User: The target is a DJ-1/PfpI family protein from Leptotrichia wadei.

Target sequence: MTEDNTDGLILIGEKTWRSQSFETNYTIIELVKKFKNNPNKVVGAICDAAYFLATNGLLNDCKHTVNIFAEIKDNENYTNSENFVKAESVIDGKIVTARGDSPVHFVKNVMKALGDIPEKNINFFFNMYTIGFEKKAFEKYSNE

Starting binder sequence: MSEEEEVKEFREKVARQVPAIYSLLQFAYPKYKVILVIKRPKNPDRPIIIPIKDEEELKKVAEAFKEFMQENVSEFLKEKEKS

Structure prediction before any mutation:
Amino acid sequence: MTEDNTDGLILIGEKTWRSQSFETNYTIIELVKKFKNNPNKVVGAICDAAYFLATNGLLNDCKHTVNIFAEIKDNENYTNSENFVKAESVIDGKIVTARGDSPVHFVKNVMKALGDIPEKNINFFFNMYTIGFEKKAFEKYSNE
Amino acid sequence: MSEEEEVKEFREKVARQVPAIYSLLQFAYPKYKVILVIKRPKNPDRPIIIPIKDEEELKKVAEAFKEFMQENVSEFLKEKEKS
């Protein structure tokens, strides 16, 4: 019922996406499949949540990214290496994936996938966070 | 890298997700409804599932992120001890 009235499913990364009970994995996989089967619903996964999607066969039909390609390339459930994109975040229709170090790019792509957020509001978000929270990371990157 | 520096770097990586995701929820609410799934090391079989329907649910996100940060740092330290 809640899924029927929901525009997006956002999975937040952390190590336990890599190992948990079969029951928990199955429940989340079925939820993701339900959202993917609806062309108007967004699925977003960042960091180890993107790894979770890849290693459970849920990224075999879209362009995508993960933190480290080598961790998924030989996984028996993953069959879509030709559509791996080395980038901060990848949007392909309603599916958004991102590296864990790129949450601002992730959110920008999720906003785009939702569809009715004006470009000026998306740009305002991106500029606000590249000045605020990401400023420290940006300064570190720029000094290399 | 010292263990203290590794923990600090790990917390900063995880912390970078918190304000960005919270901002997404603020821009999407109330026009868009989203489900946020947050996994926790101490309770991996009980993910925090937050259907963002109102302002009260947004406040729950802040508490879930605090727990997420605490649990991930603790789990990181346990993994290093096993090595």

All structures and binding outcomes here are computed, not measured. The first trial is Gln17→Ser/Lys39→His in the binder. Gln17 rests on target Ile46 and Pro103, while Lys39 lies against target Thr16 and Trp17 and hydrogen-bonds to Gln20. What happens?

Model: The pair is predicted to weaken binding, and no reliable complex emerges. Both shorter side chains may fall short of their partners. The starting design remains the template, the best so far.

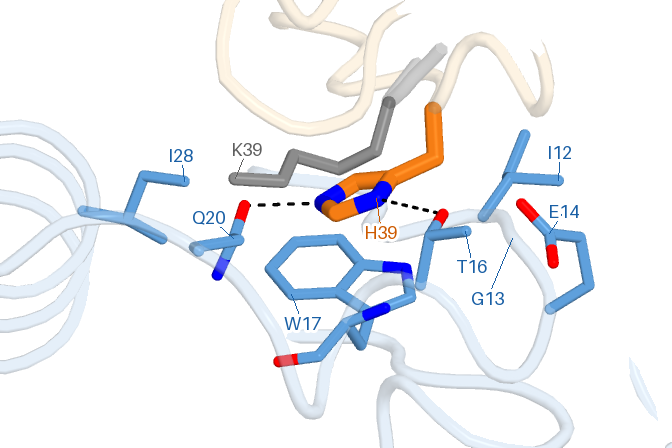
Lys39→His near target Thr16, Trp17 and Gln20, with the old side chain gray, the new one orange and target residues blue. Dashes in these pictures mark polar contacts in a single prediction; the text follows the consensus of the predictions, so the two can differ.

User: What about Arg16→Tyr/Asp45→Leu/Lys53→Ser? Arg16 grazes target Pro103, Asp45 hydrogen-bonds to target Ser21 and Thr24, and Lys53 has no steady partner.

Model: A predicted loss, with no dependable pose. Leucine cannot make aspartate's side-chain hydrogen bonds, which may contribute.

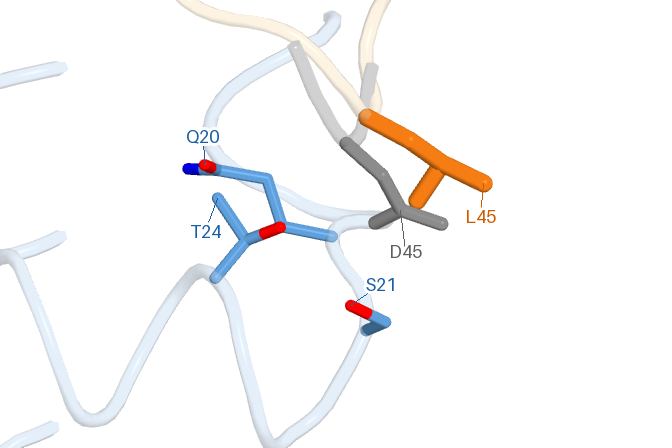
Asp45→Leu beside target Gln20, Ser21 and Thr24.

User: Next is Phe10→Met/Asn72→Phe. The old residues only brush target Lys15 and Glu14, respectively.

Model: Predicted binding is about the same, so the template stays. Met10 finds no lasting contact and Phe72 leans on target Glu14. Both positions seem peripheral.

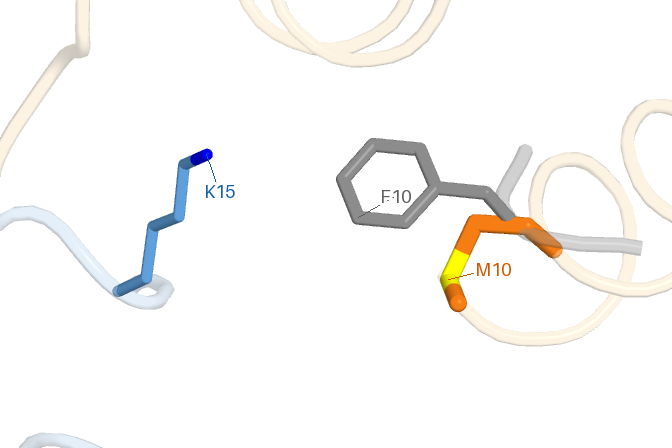
Phe10→Met near target Lys15.

User: And Ile35→Leu/Leu36→Ile/Phe68→Arg? Ile35 pairs its backbone with target Gly8 and Ile10 and touches Thr6 and Leu9. Leu36 sits on target Ile10 and Ile12, and Phe68 on target Glu14.

Model: This is computed to be unfavorable, and the binder's placement becomes uncertain. The paired strand may be sensitive to side-chain branching, though Arg68 could equally be responsible.

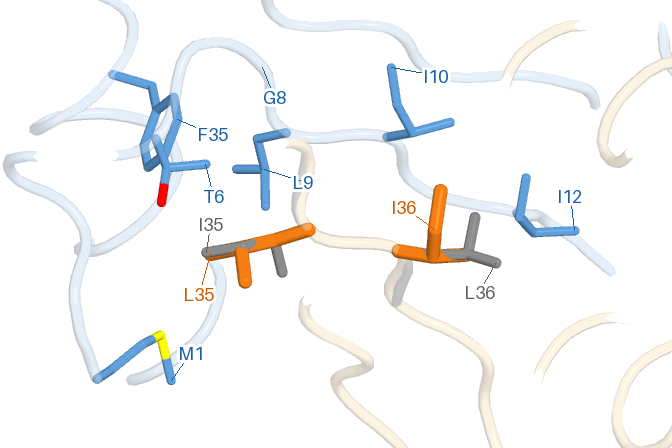
Ile35→Leu/Leu36→Ile along target Gly8, Leu9, Ile10 and Ile12.

User: How does Gln17→Arg/Pro44→Lys fare? Gln17 meets target Ile46 and Pro103, and Pro44 meets target Thr16.

Model: The modelled interaction is essentially unchanged, and neither swap is kept. Arg17 hydrogen-bonds to the backbone of target Gly13 and lies against Cys47 and Pro103, while Lys44 still reaches target Thr16. Their long carbon stems probably substitute for the old packing.

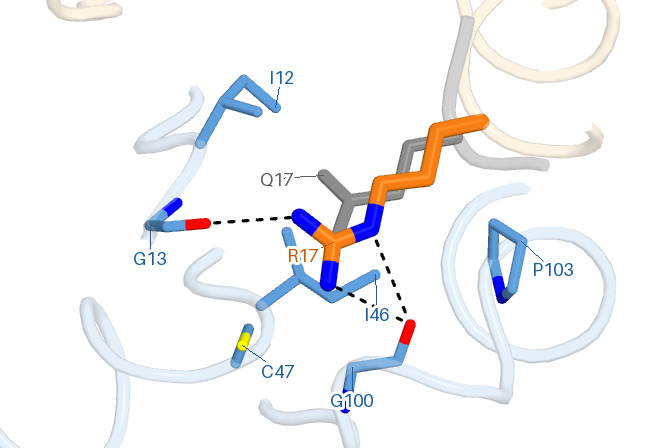
Gln17→Arg among target Gly13, Ile46, Cys47 and Pro103.

User: Consider Lys33→Met/Val34→Thr/Arg40→Ile. Lys33 makes backbone hydrogen bonds with target Asp7 and Gly8, Val34 covers that glycine, and Arg40 skims target Glu14 and Thr16.

Model: Binding is predicted to weaken, with no trustworthy pose. The old contacts don't single out a cause, since methionine could make the same backbone bonds.

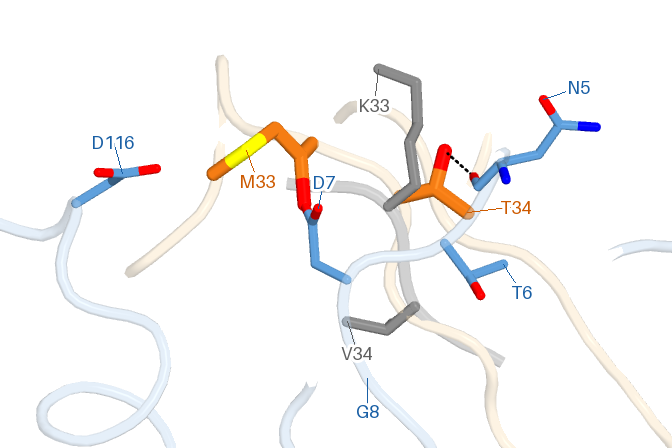
Lys33→Met/Val34→Thr beside target Asp7 and Gly8.

User: What of Phe10→Tyr/Ala20→Gly/Lys39→Gly? Phe10 grazes target Lys15, Ala20 rests on target Pro103, and Lys39 contacts target Thr16, Trp17 and Gln20.

Model: The result is a predicted loss without a settled complex. The glycines remove packing and may loosen the binder's helix and loop.

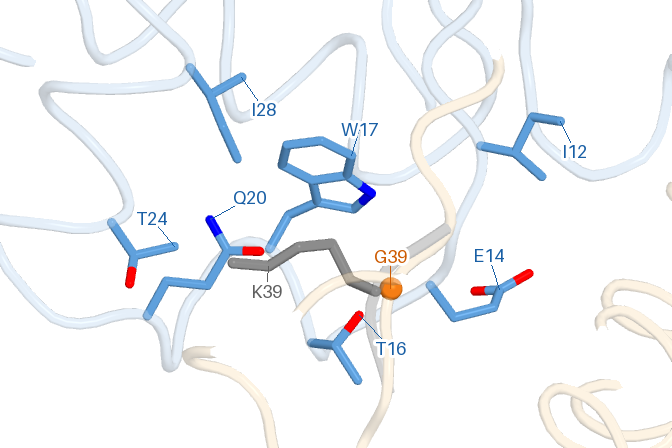
Lys39→Gly near target Thr16, Trp17 and Gln20.

User: Now Lys53→Arg alone, where the lysine has no steady target contact.

Model: It is predicted to strengthen binding and becomes the template. Arg53 has no steady partner either. Elsewhere, binder Lys39 gains a backbone hydrogen bond with target Ile12, while binder Phe27 leaves target Phe124 and Phe125. These contacts don't readily explain the gain.

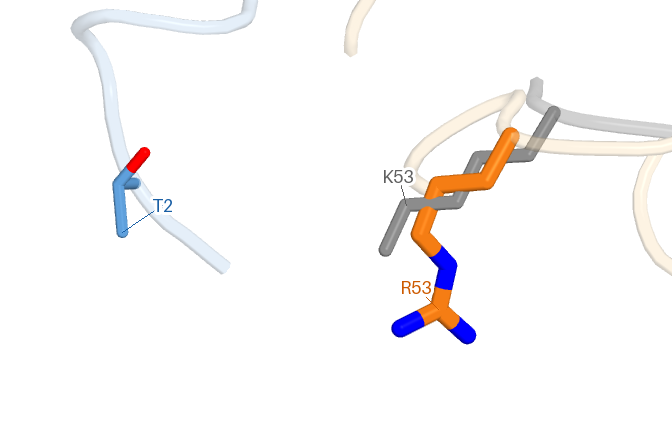
Lys53→Arg near target Thr2.

User: What does Ile38→Ala do? Ile38 lies against target Ile12.

Model: The modelled interaction gets weaker. Ala38 still touches target Ile12, but binder Lys39 loses its backbone bond to that residue. Isoleucine favors strands more than alanine does, so it may help hold this end of the pairing.

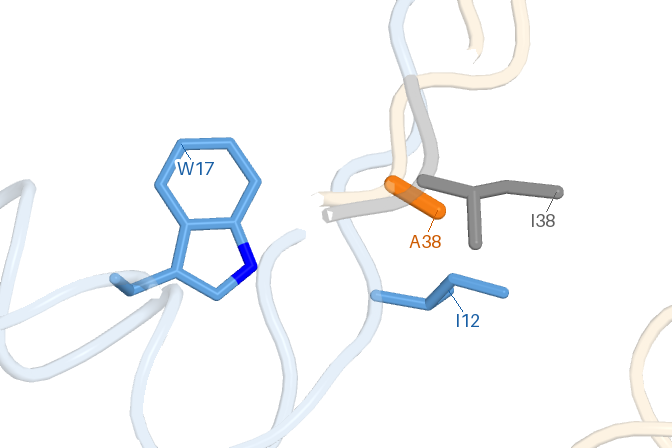
Ile38→Ala beside target Ile12 and Trp17.

User: And Pro44→Glu/Phe65→His/Phe68→Met? In the template, Pro44 touches target Thr16 and Phe22, Phe65 target Ile12, and Phe68 target Gly13.

Model: A large predicted loss, with no credible pose. Polar histidine may suit the greasy target Ile12 poorly, but its effect cannot be separated from the others.

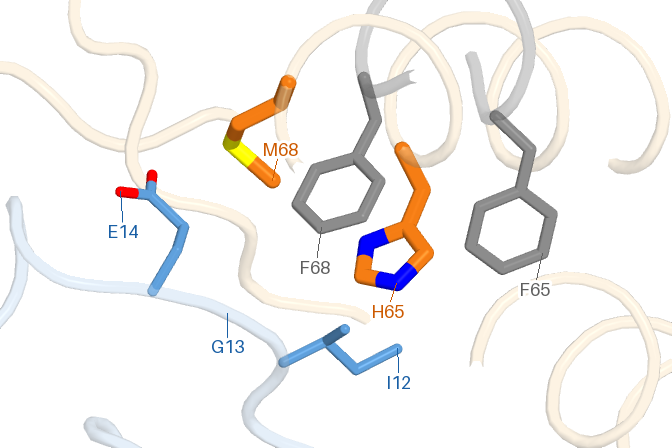
Phe65→His/Phe68→Met near target Ile12, Gly13 and Glu14.

User: Take Val34→Thr/Asp45→Glu/Phe65→Met. Val34 covers target Gly8 and Phe65 meets target Ile12. Asp45 now lies on target Phe22 and hydrogen-bonds to Glu23 and Thr24.

Model: The combination is computed to be favorable, and all three swaps enter the template. Thr34 and Met65 keep the old partners, while Glu45 retains target Phe22 and a backbone bond to Thr24. Binder Leu24 also gains contact with target Met111. Flexible, nonpolar methionine may fit well at 65, though no swap can take sole credit.

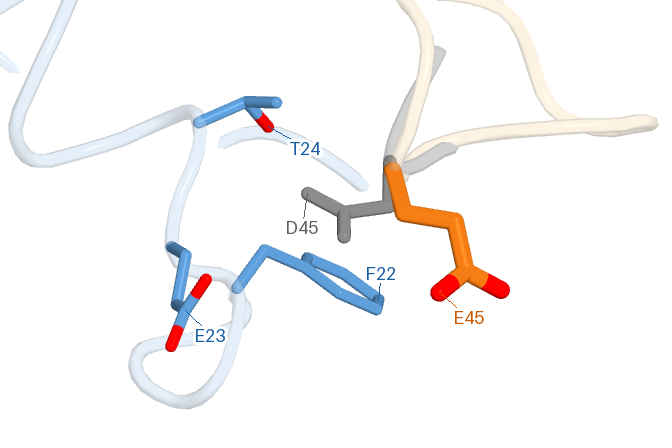
Asp45→Glu beside target Phe22, Glu23 and Thr24.

User: What about Arg40→Val? Arg40 has only glancing contact with target Glu14 and Thr16.

Model: Predicted binding weakens sharply, and no reliable pose remains. Such light contacts don't account for that. Isoleucine here was also part of a predicted loss, so this loop may dislike branched, nonpolar side chains at 40.

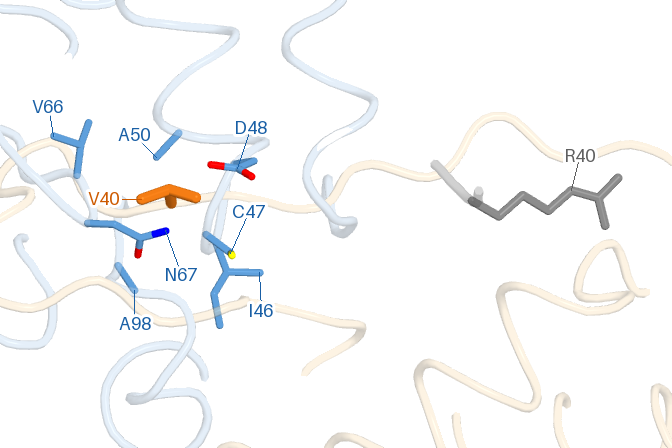
Arg40→Val laid onto the template's pose, with target Ile46, Cys47 and Asp48 among the residues drawn.

User: Next comes Pro19→Asn/Pro51→Lys. Pro19 rests on target Tyr129 and hydrogen-bonds to it through the backbone, while Pro51 just brushes target Thr2.

Model: The modelled interaction gets much stronger, making this the new template. Lys51 lies along target Met1 and hydrogen-bonds to Thr6. Asn19 only grazes target Tyr129, but binder Ser23 now rests against that ring. Lysine's reach may help, as may removing prolines from a helix and a strand, and either swap could dominate.

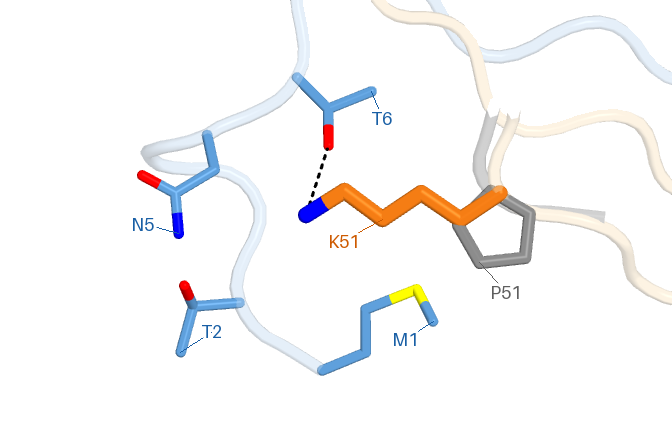
Pro51→Lys near target Met1, Thr2 and Thr6.

User: How about Ile35→Phe/Ile38→Gln? Ile35 sits among target Met1, Thr6, Leu9 and Phe35 within the strand pairing, and Ile38 now only skims target Ile12.

Model: This is computed to be highly unfavorable, with no convincing complex. The ring may crowd the pairing, and glutamine, like alanine, may support the strand less well than isoleucine.

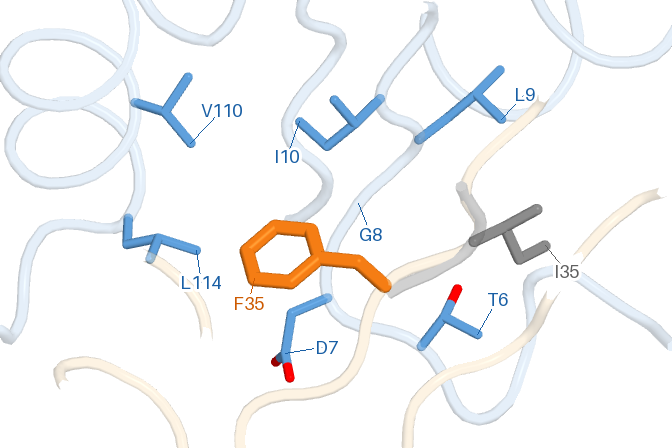
Ile35→Phe near target Thr6, Gly8, Leu9 and Ile10.

User: And Pro44→Gly by itself? Pro44 lies against target Thr16 and Phe22.

Model: It brings a large predicted loss and leaves the pose unresolved. Glycine offers no side chain for packing and probably makes the loop floppier. Lysine kept the target Thr16 contact in an earlier neutral pair, so having a side chain may matter more than proline itself.

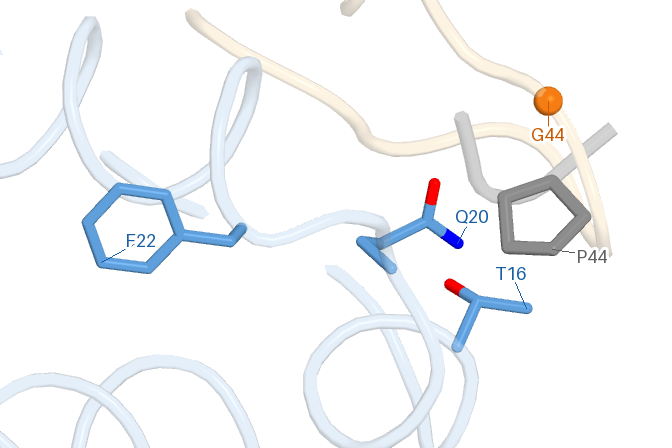
Pro44→Gly beside target Thr16, Gln20 and Phe22.

User: What follows from Gln17→Lys/Leu36→Tyr/Phe68→His? Gln17 touches target Pro103, Leu36 target Ile10 and Ile12, and Phe68 target Gly13.

Model: Binding is predicted to weaken greatly, and the binder has no dependable placement. Tyrosine may be too bulky and polar for those isoleucines, although the other swaps could contribute.

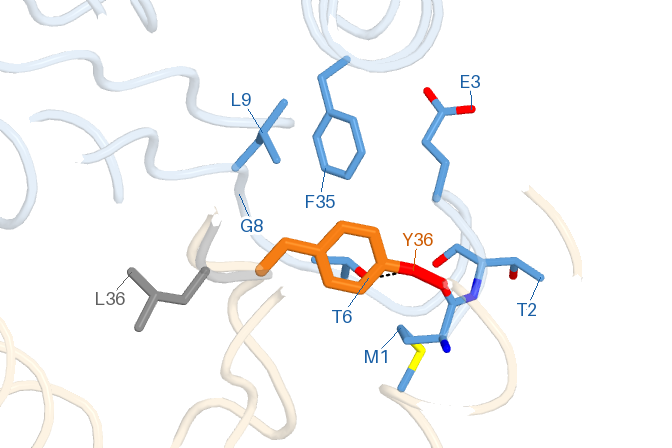
Leu36→Tyr with target Thr6, Gly8, Leu9 and Phe35.

User: Then Lys31→Arg/Pro47→Phe? Lys31 grazes target Asp7 and Asp116, and Pro47 rests on target Thr24.

Model: The modelled interaction gets weaker. Yet Arg31 forms a salt bridge with target Asp116, and Phe47 nestles among target Trp17, Thr24, Ile28 and Phe52. These added contacts don't explain the loss, though losing proline's hold on the loop might.

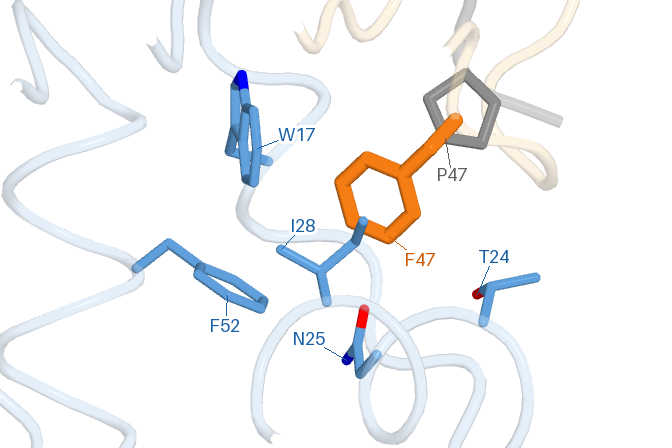
Pro47→Phe among target Trp17, Thr24, Ile28 and Phe52.

User: Which design is best overall, and what does this target want?

Model: The best carries Pro19→Asn/Val34→Thr/Asp45→Glu/Pro51→Lys/Lys53→Arg/Phe65→Met. It has a confidently modelled interface and a large predicted gain over the start.

Final binder sequence: MSEEEEVKEFREKVARQVNAIYSLLQFAYPKYKTILVIKRPKNPERPIIIKIRDEEELKKVAEAMKEFMQENVSEFLKEKEKS

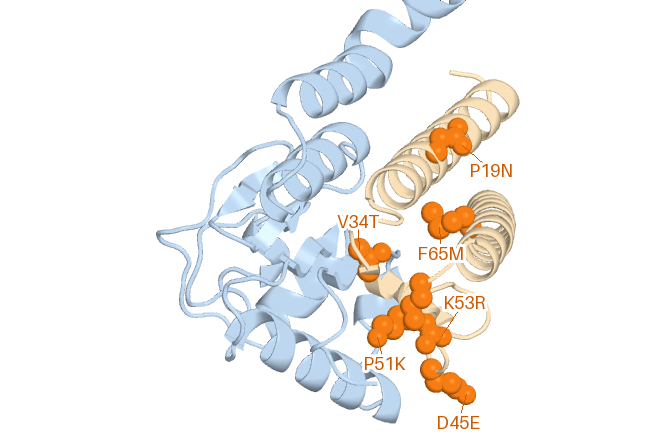
The final complex, with the target pale blue, the binder pale orange and side chains that differ from the start as orange spheres.

The predictions favor a binder strand, residues 33 to 39, that pairs its backbone with target Asp7 through Ile12. It carries aliphatic side chains at Ile35, Leu36, Val37 and Ile38. On the binder's first helix, nonpolar Ile21, Leu24 and Phe27 cover target Phe106, Val107, Val110 and Met111, and Ser23 hydrogen-bonds to target Tyr129. Binder Tyr32 bonds to the backbone of target Leu114 and Asp116.

Around this core, the favored binder keeps long, basic Lys39 and Arg40, prolines at 44 and 47, and an acidic residue at 45. It also has nonpolar Met65 against target Ile12, Asn19 paired with a Lys51 that reaches target Thr6, and Arg53, whose predicted benefit is unexplained.

The clearest things to avoid are alanine at 38, valine at 40 and glycine at 44, each a predicted loss on its own. Aromatic rings at 35 or 36 and replacements for Phe68 also look risky, though they appear only in combinations.